The target was an EthD domain-containing protein from Xylariales: MAAKNILKVEAFHYKLDSVSDEAFEKYVHQVLTPKWVALVKRHNVLRYTSTITPSTFSKEFGPVLEQTRPGWQMNEAHLTITYYVRNIDEMKAIVADPEYESRGRDTEVGWIDTSKGQVKIGWETTYLEDGKVINTVVDE

The starting binder was a nanobody of 116 residues: QLQLVESGGGLVQAGGSLRLSCTASGSTLTMGWFRQGPGKEREFVAYIIVEGGSKYYADSVKGRFTISRDNAKNTLYLQMNSLKSEDTAVYYCAARLSWSNLRAVWGKGTRVTVSS

In silico complex, binder last:
């Protein structure tokens, strides 16, 4: 009933066409994340993750999606950075950080198409974790 | 353009206290303190979101340093207590102007030397 919601912020990024999937994954783990995590940590972010989406998943699932949900689209972002925060002001604080450029945006040059991107923000509630139903009941 | 003027640096004995000030020439979205010790990279110390007053600290200074701001004077303070030799650095004031101008502005710094 009174489930504790967490605010989830997803930032969707697109790699440059000239960057291979393999090189992009290395950039995310070895360049972007080490510079960005220090900034994220000082803002007391509850959880910070990266999701790397290689082009292969669109080929593997796209036909299934078209057959089961005609007109639905696979999201084509190559990188999704996800923040778990308590409220929107914590996310504003990250963007307002004096090192936002030097630890974030500057690292994207040569890797990320900065003319593209989307942000999605919403309250997340977990209902199943490690095989355990929580925050709801099973309708039999 | 926005200018930041730091003051309050000096020589202090270990265990002592010092208060830094930074006056902004105009309105700011955030203000904060960074420092660069001898032979080290610049590191975050503390900063404040002007609206709402949320404060953030580096782990190395939590419990010893307190950031605060006088909104009427556009002046940022850093109260530094229980100073250690490792706190020896040039302390820089930094600010971001507004949502319409997110470029960071840096002061010229004020030197703090902690002697044993």
């Amino acid at each position: 009933m009174a489930a504790k919601n967490i605010l989830k912020v997803e930032a969707f990024h697109y790699k440059l066409d000239s960057v291979s999937d393999e090189a992009f994954e290395k950039y995310v783990h070895q360049v972007l994340t080490p510079k960005w995590v220090a900034l994220v940590k000082r803002h007391n972010v509850l959880r910070y993750t990266s999701t790397i989406t290689p082009s292969t998943f669109s080929k593997e699932f796209g036909p299934v999606l078209e057959q089961t949900r005609p007109g639905w689209q696979m999201n084509e972002a190559h990188l999704t950075i996800t923040y778990y925060v308590r409220n929107i002001d914590e996310m504003k604080a990250i963007v307002a950080d004096p090192e936002y450029e030097s630890r974030g945006r500057d690292t994207e040059v040569g890797w990320i198409d900065t003319s593209k991107g989307q942000v999605k923000i919403g309250w997340e509630t977990t209902y199943l974790e490690d095989g355990k139903v929580i925050n709801t009941v099973v309708d039999e | 353009q926005l200018q930041l003027v730091e003051s309050g640096g000096g020589l202090v004995q270990a265990g002592g206290s010092l208060r830094l000030s930074c006056t902004a020439s105009g309105s700011t979205l955030t203000m904060g303190w960074f420092r660069q010790g001898p032979g080290k990279e610049r590191e975050f110390v503390a900063y404040i979101i002007v609206e709402g007053g949320s404060k953030y600290y580096a782990d190395s200074v939590k419990g010893r340093f307190t950031i605060s701001r006088d909104n009427a004077k556009n002046t940022l303070y850093l109260q530094m207590n229980s100073l250690k030799s490792e706190d020896t650095a040039v302390y820089y004031c930094a600010a971001r102007l507004s949502w319409s101008n997110l470029r960071a502005v840096w002061g010229k710094g004020t030197r703090v030397t902690v002697s044993s």

Residues are numbered sequentially along each chain, not by an antibody convention. All structures and outcomes here were computed rather than measured, and real binding may differ.

The site comprised target residues K41 to N44 and D89 to R105, a mostly helical surface with a loop at D97 to E99. Binder Y47, I49 and Y56 gathered around target A93, binder T30 and W99 touched target A96, and binder F34 and A104 lay against target P98. Binder R96 hydrogen-bonded to the target backbone, while binder D59 formed a salt bridge with target K41. Each candidate was compared with its parent sequence, the best design up to that point.

With T30→K, the binder was predicted to end up binding worse. The threonine had rested against target A96, whereas the lysine candidate could not be placed on the target with confidence. A long, charged side chain was probably hard to accommodate beside this small nonpolar residue.

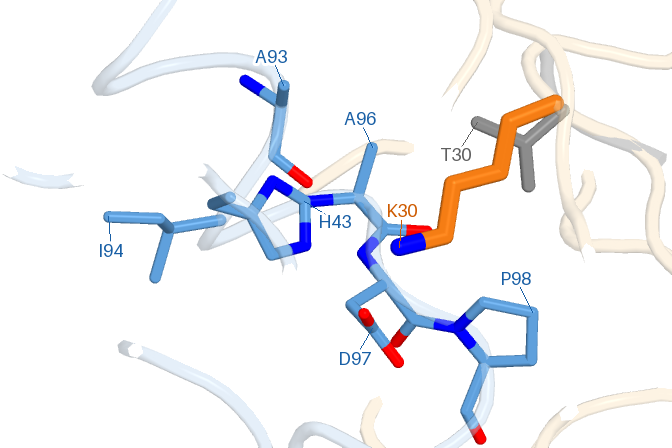
Binder T30→K laid onto the earlier design's pose, with the old side chain gray, the new one orange and target H43, A93, I94, A96, D97 and P98 blue. Here and below, any dashes link polar atoms that lie close in one sampled model; the discussion ignores those that don't recur across predictions.

When T30→N was introduced into the parent sequence, predicted binding was essentially unchanged. Asparagine kept the contact with target A96 and added a hydrogen bond to its backbone. The cost of taking an amide out of water may have offset that bond, and threonine was retained.

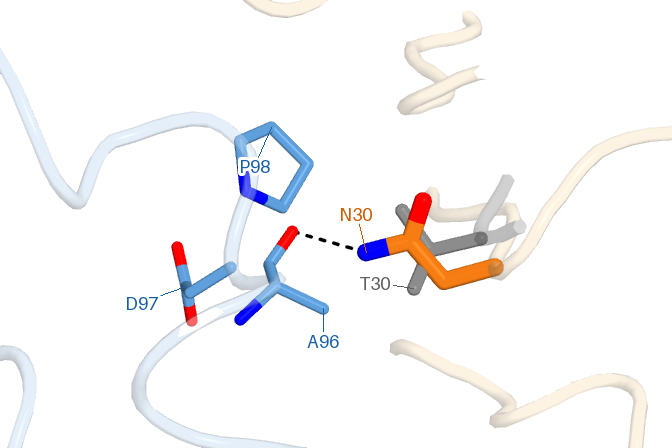
Binder T30→N beside target A96, D97 and P98.

The edit R96→Y was computed to be affinity-reducing. Arginine had touched target A96, hydrogen-bonded to the backbone of A96 and D97, and paired with target E101. The tyrosine candidate had no reliable binding geometry, plausibly because a rigid, neutral ring could not reproduce arginine's spread of hydrogen-bond donors.

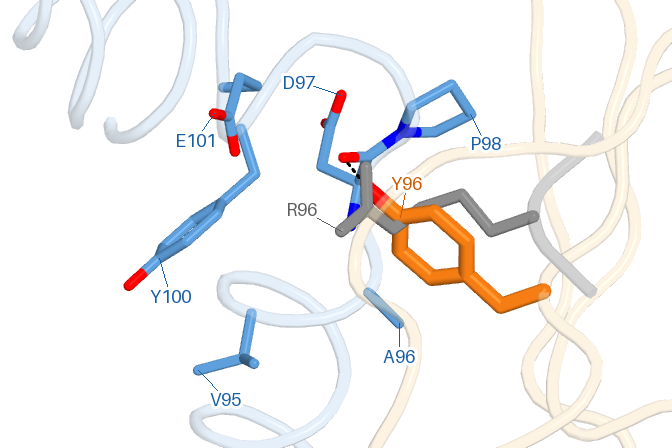
Binder R96→Y with target V95, A96, D97, P98, Y100 and E101.

As for A104→F, the binder was expected to bind worse. The alanine methyl group had sat against target P98, and with phenylalanine the arrangement of the complex became uncertain. The likely explanation was too little room for a ring beside the proline.

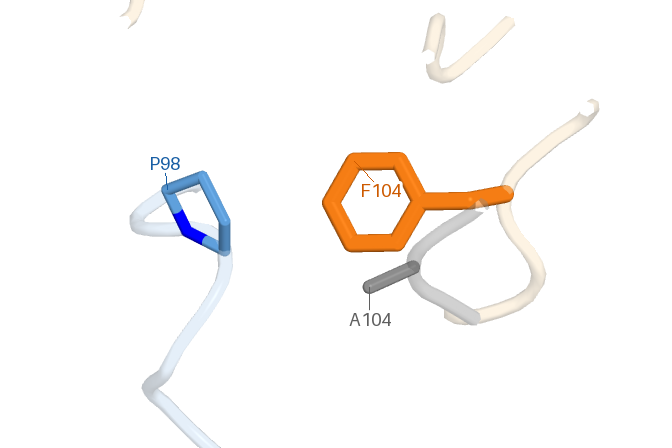
Binder A104→F next to target P98.

When Y56→D was made in the parent sequence, modelled binding weakened. Tyrosine had covered target H43 and A93, but the aspartate candidate yielded no trustworthy complex to inspect. A carboxylate, which is costly to remove from water, may have been poorly suited to this patch.

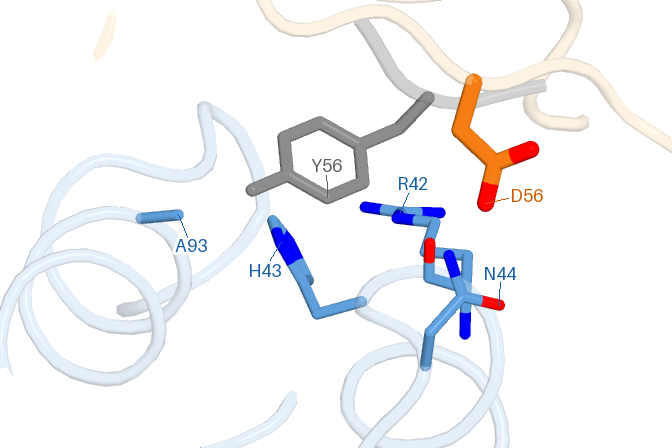
Binder Y56→D near target R42, H43, N44 and A93.

The prediction for L102→Y was strongly affinity-enhancing. Leucine had only grazed target V95 and E101, whereas tyrosine lay against target Y100, E101 and R105. Binder R96 also gained contact with target Y100 and a hydrogen bond to the target V95 backbone, and the backbone of binder R103 bonded to target E101. The broad ring apparently engaged an underused helical surface and helped settle its neighbours. This candidate became the parent sequence.

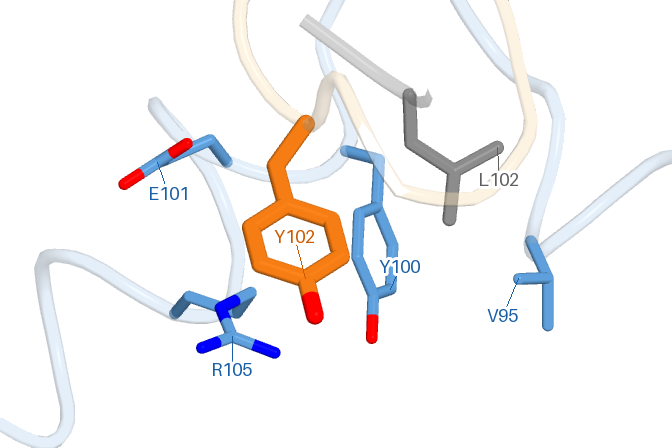
Binder L102→Y with target V95, Y100, E101 and R105.

With T30→V, the binder ended up with weaker predicted binding. In the new parent, threonine both touched target A96 and hydrogen-bonded to its backbone. Valine scarcely reached that residue, and binder Y56 lost contact with target H43. Valine may have kept the awkward bulk of a branched side chain without the hydroxyl that compensated for it.

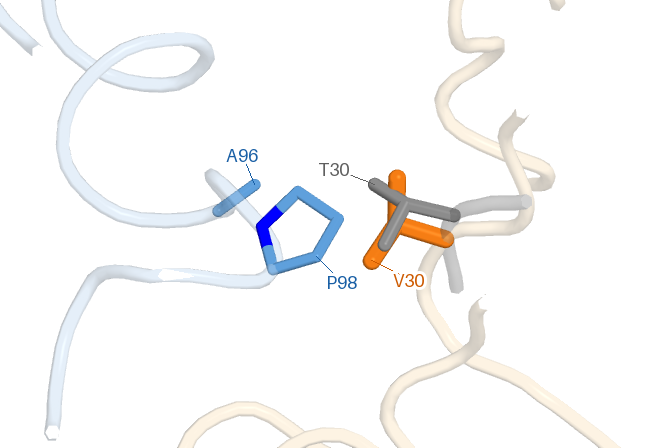
Binder T30→V beside target A96 and P98.

When I49→L was introduced, computed binding stayed about the same. Both isomers rested on target A93, so rearranging the aliphatic side chain appeared to offer nothing new. Binder Y47 lost its hydrogen bond to target H43 at little evident cost, and the parent sequence was kept.

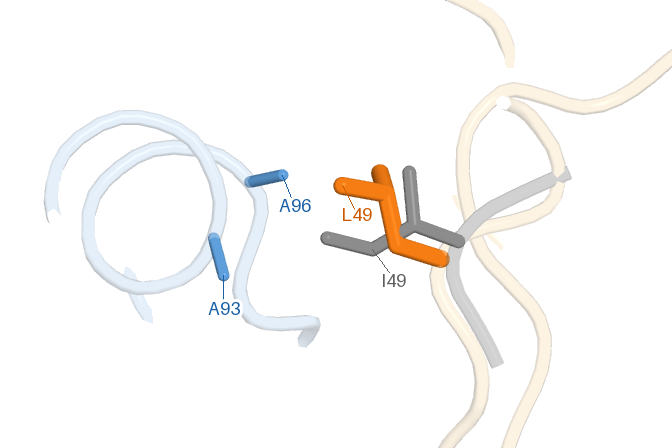
Binder I49→L near target A93 and A96.

The edit I49→Y was predicted to be affinity-enhancing. Where isoleucine had met only target A93, tyrosine extended across K92, A93 and A96. Alanines leave a helix face open to a flat ring, and the lysine offers a hydrocarbon stem, which may explain the gain. Binder T30 picked up contact with target P98 but lost its hydrogen bond to target A96. The bond from binder Y47 to target H43 also disappeared, as did a salt bridge from binder R103 to target D106. Y49 was carried forward with Y102.

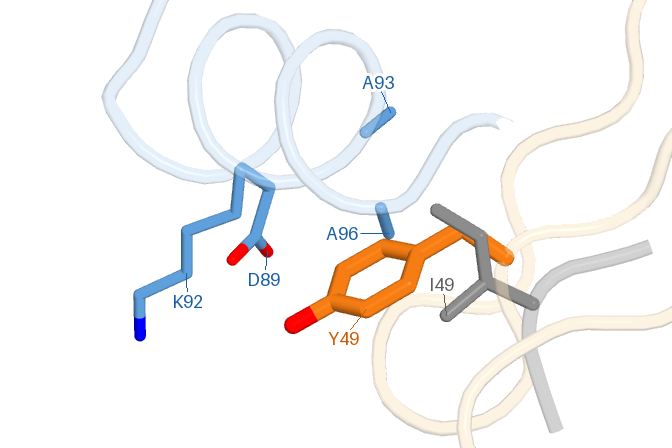
Binder I49→Y with target D89, K92, A93 and A96.

As for A104→G, the modelled binder bound worse. Packing against target P98 gave way to a hydrogen bond between the two backbones. Binder R96 gained contact with target D97 but lost target Y100, binder T30 left target P98, and binder Y102 gained a hydrogen bond to target R105. The new bonds seemingly could not repay the lost packing and glycine's greater flexibility. Together with the phenylalanine result, this suggested a space about the size of a methyl group.

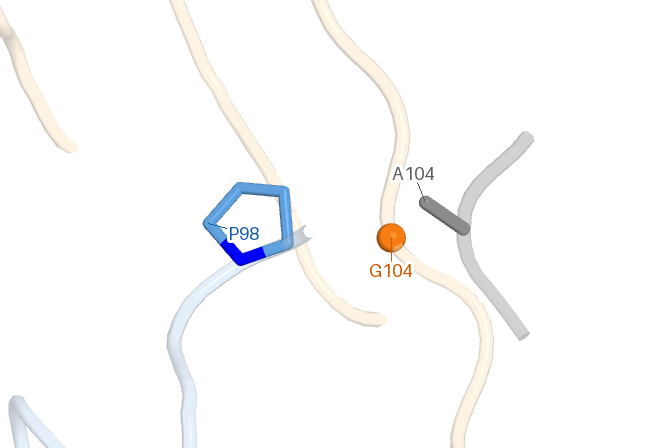
Binder A104→G next to target P98.

When T30→A was introduced into the parent sequence, predicted binding improved. Threonine had touched target A96 and P98, and alanine kept only A96, while binder Y47 gained a hydrogen bond to the target D97 backbone. With its own hydrogen bond already gone, threonine may have been unhelpful bulk whose removal let the surfaces fit more closely. A30 joined the parent sequence.

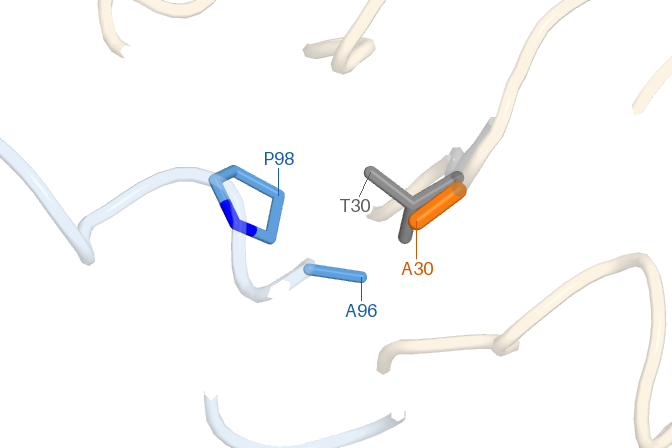
Binder T30→A beside target A96 and P98.

The edit R103→S was computed to be affinity-neutral. Arginine had lain against target E101 and formed a salt bridge with it, while serine offered a hydrogen bond instead. Ion pairs exposed to water often contribute little, which could explain the even exchange. The edit was not adopted.

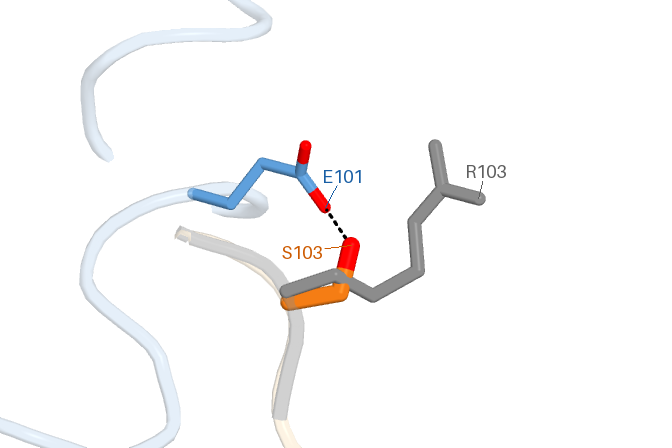
Binder R103→S with target E101.

With R103→H, the binder was expected to bind about as well as before. Histidine preserved the packing against target E101 and replaced the salt bridge with a hydrogen bond. As with serine, a polar partner for the glutamate seemed sufficient, and arginine stayed in place.

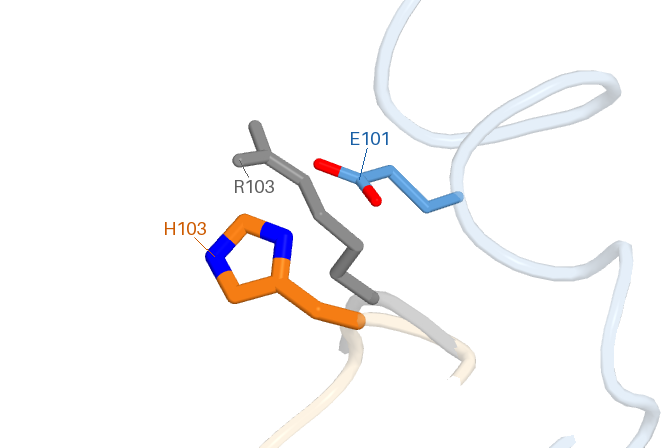
Binder R103→H with target E101.

When Y56→N was made, modelled binding was left essentially unchanged. The ring's contacts with target H43 and A93 were exchanged for packing against target R42 and a hydrogen bond to target N44, and binder Y47 lost its bond to the target D97 backbone. Tyrosine was retained but appeared replaceable. Since asparagine and aspartate are similar in size, charge was the likelier cause of the aspartate result, although the two were tested in different parents.

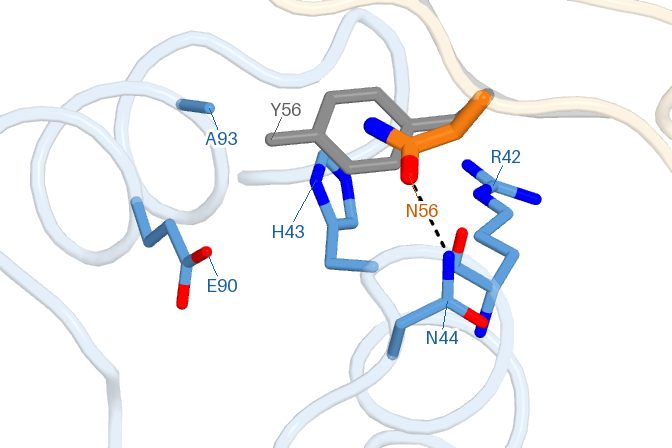
Binder Y56→N near target R42, H43, N44, E90 and A93.

The prediction for R96→L was strongly affinity-reducing. Arginine had hydrogen-bonded to the backbone of target V95, A96 and D97 and touched A96 and P98, whereas leucine merely touched A96. Binder L29 also lost target A96 and binder Y102 lost target Y100, although binder R103 regained its salt bridge with target D106. Leucine's side chain cannot donate hydrogen bonds, and R96 had no salt bridge in this parent, so bonding to the backbone was probably the arginine's main contribution. The edit was discarded.

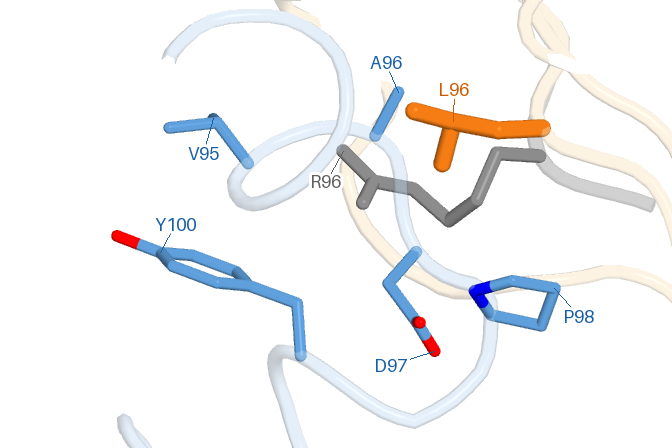
Binder R96→L with target V95, A96, D97, P98 and Y100.

The best design combined T30→A, I49→Y and L102→Y and was predicted to bind far better than the starting nanobody, with a confidently modelled interface: QLQLVESGGGLVQAGGSLRLSCTASGSTLAMGWFRQGPGKEREFVAYIYVEGGSKYYADSVKGRFTISRDNAKNTLYLQMNSLKSEDTAVYYCAARLSWSNYRAVWGKGTRVTVSS

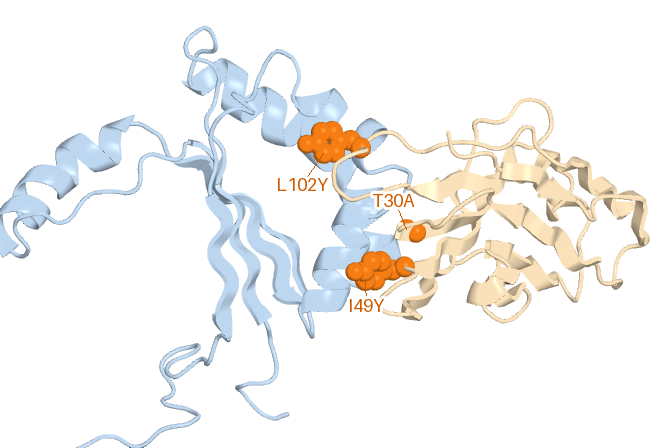
The whole final complex, with the target pale blue, the binder pale orange and the side chains changed by T30→A, I49→Y and L102→Y as orange spheres.

Overall, the predictions favored a binder with arginine at position 96, bonding to the target backbone from V95 to D97, and tyrosines on the helical surfaces to either side. Binder Y102, against target Y100, E101 and R105, brought the largest predicted gain, and binder Y49 added to it across target K92, A93 and A96. Alanine was preferred at binder positions 30 and 104, facing target A96 and P98 respectively. Binder F34, F44, Y47, D59 and W99 also formed part of the interface, but their requirements were not tested.

Binder position 103 accepted other hydrogen-bonding side chains, and position 56 accepted a neutral amide. The predictions argued against lysine or valine at binder position 30, aspartate at 56, either a large ring or glycine at 104, and tyrosine or especially leucine in place of binder R96.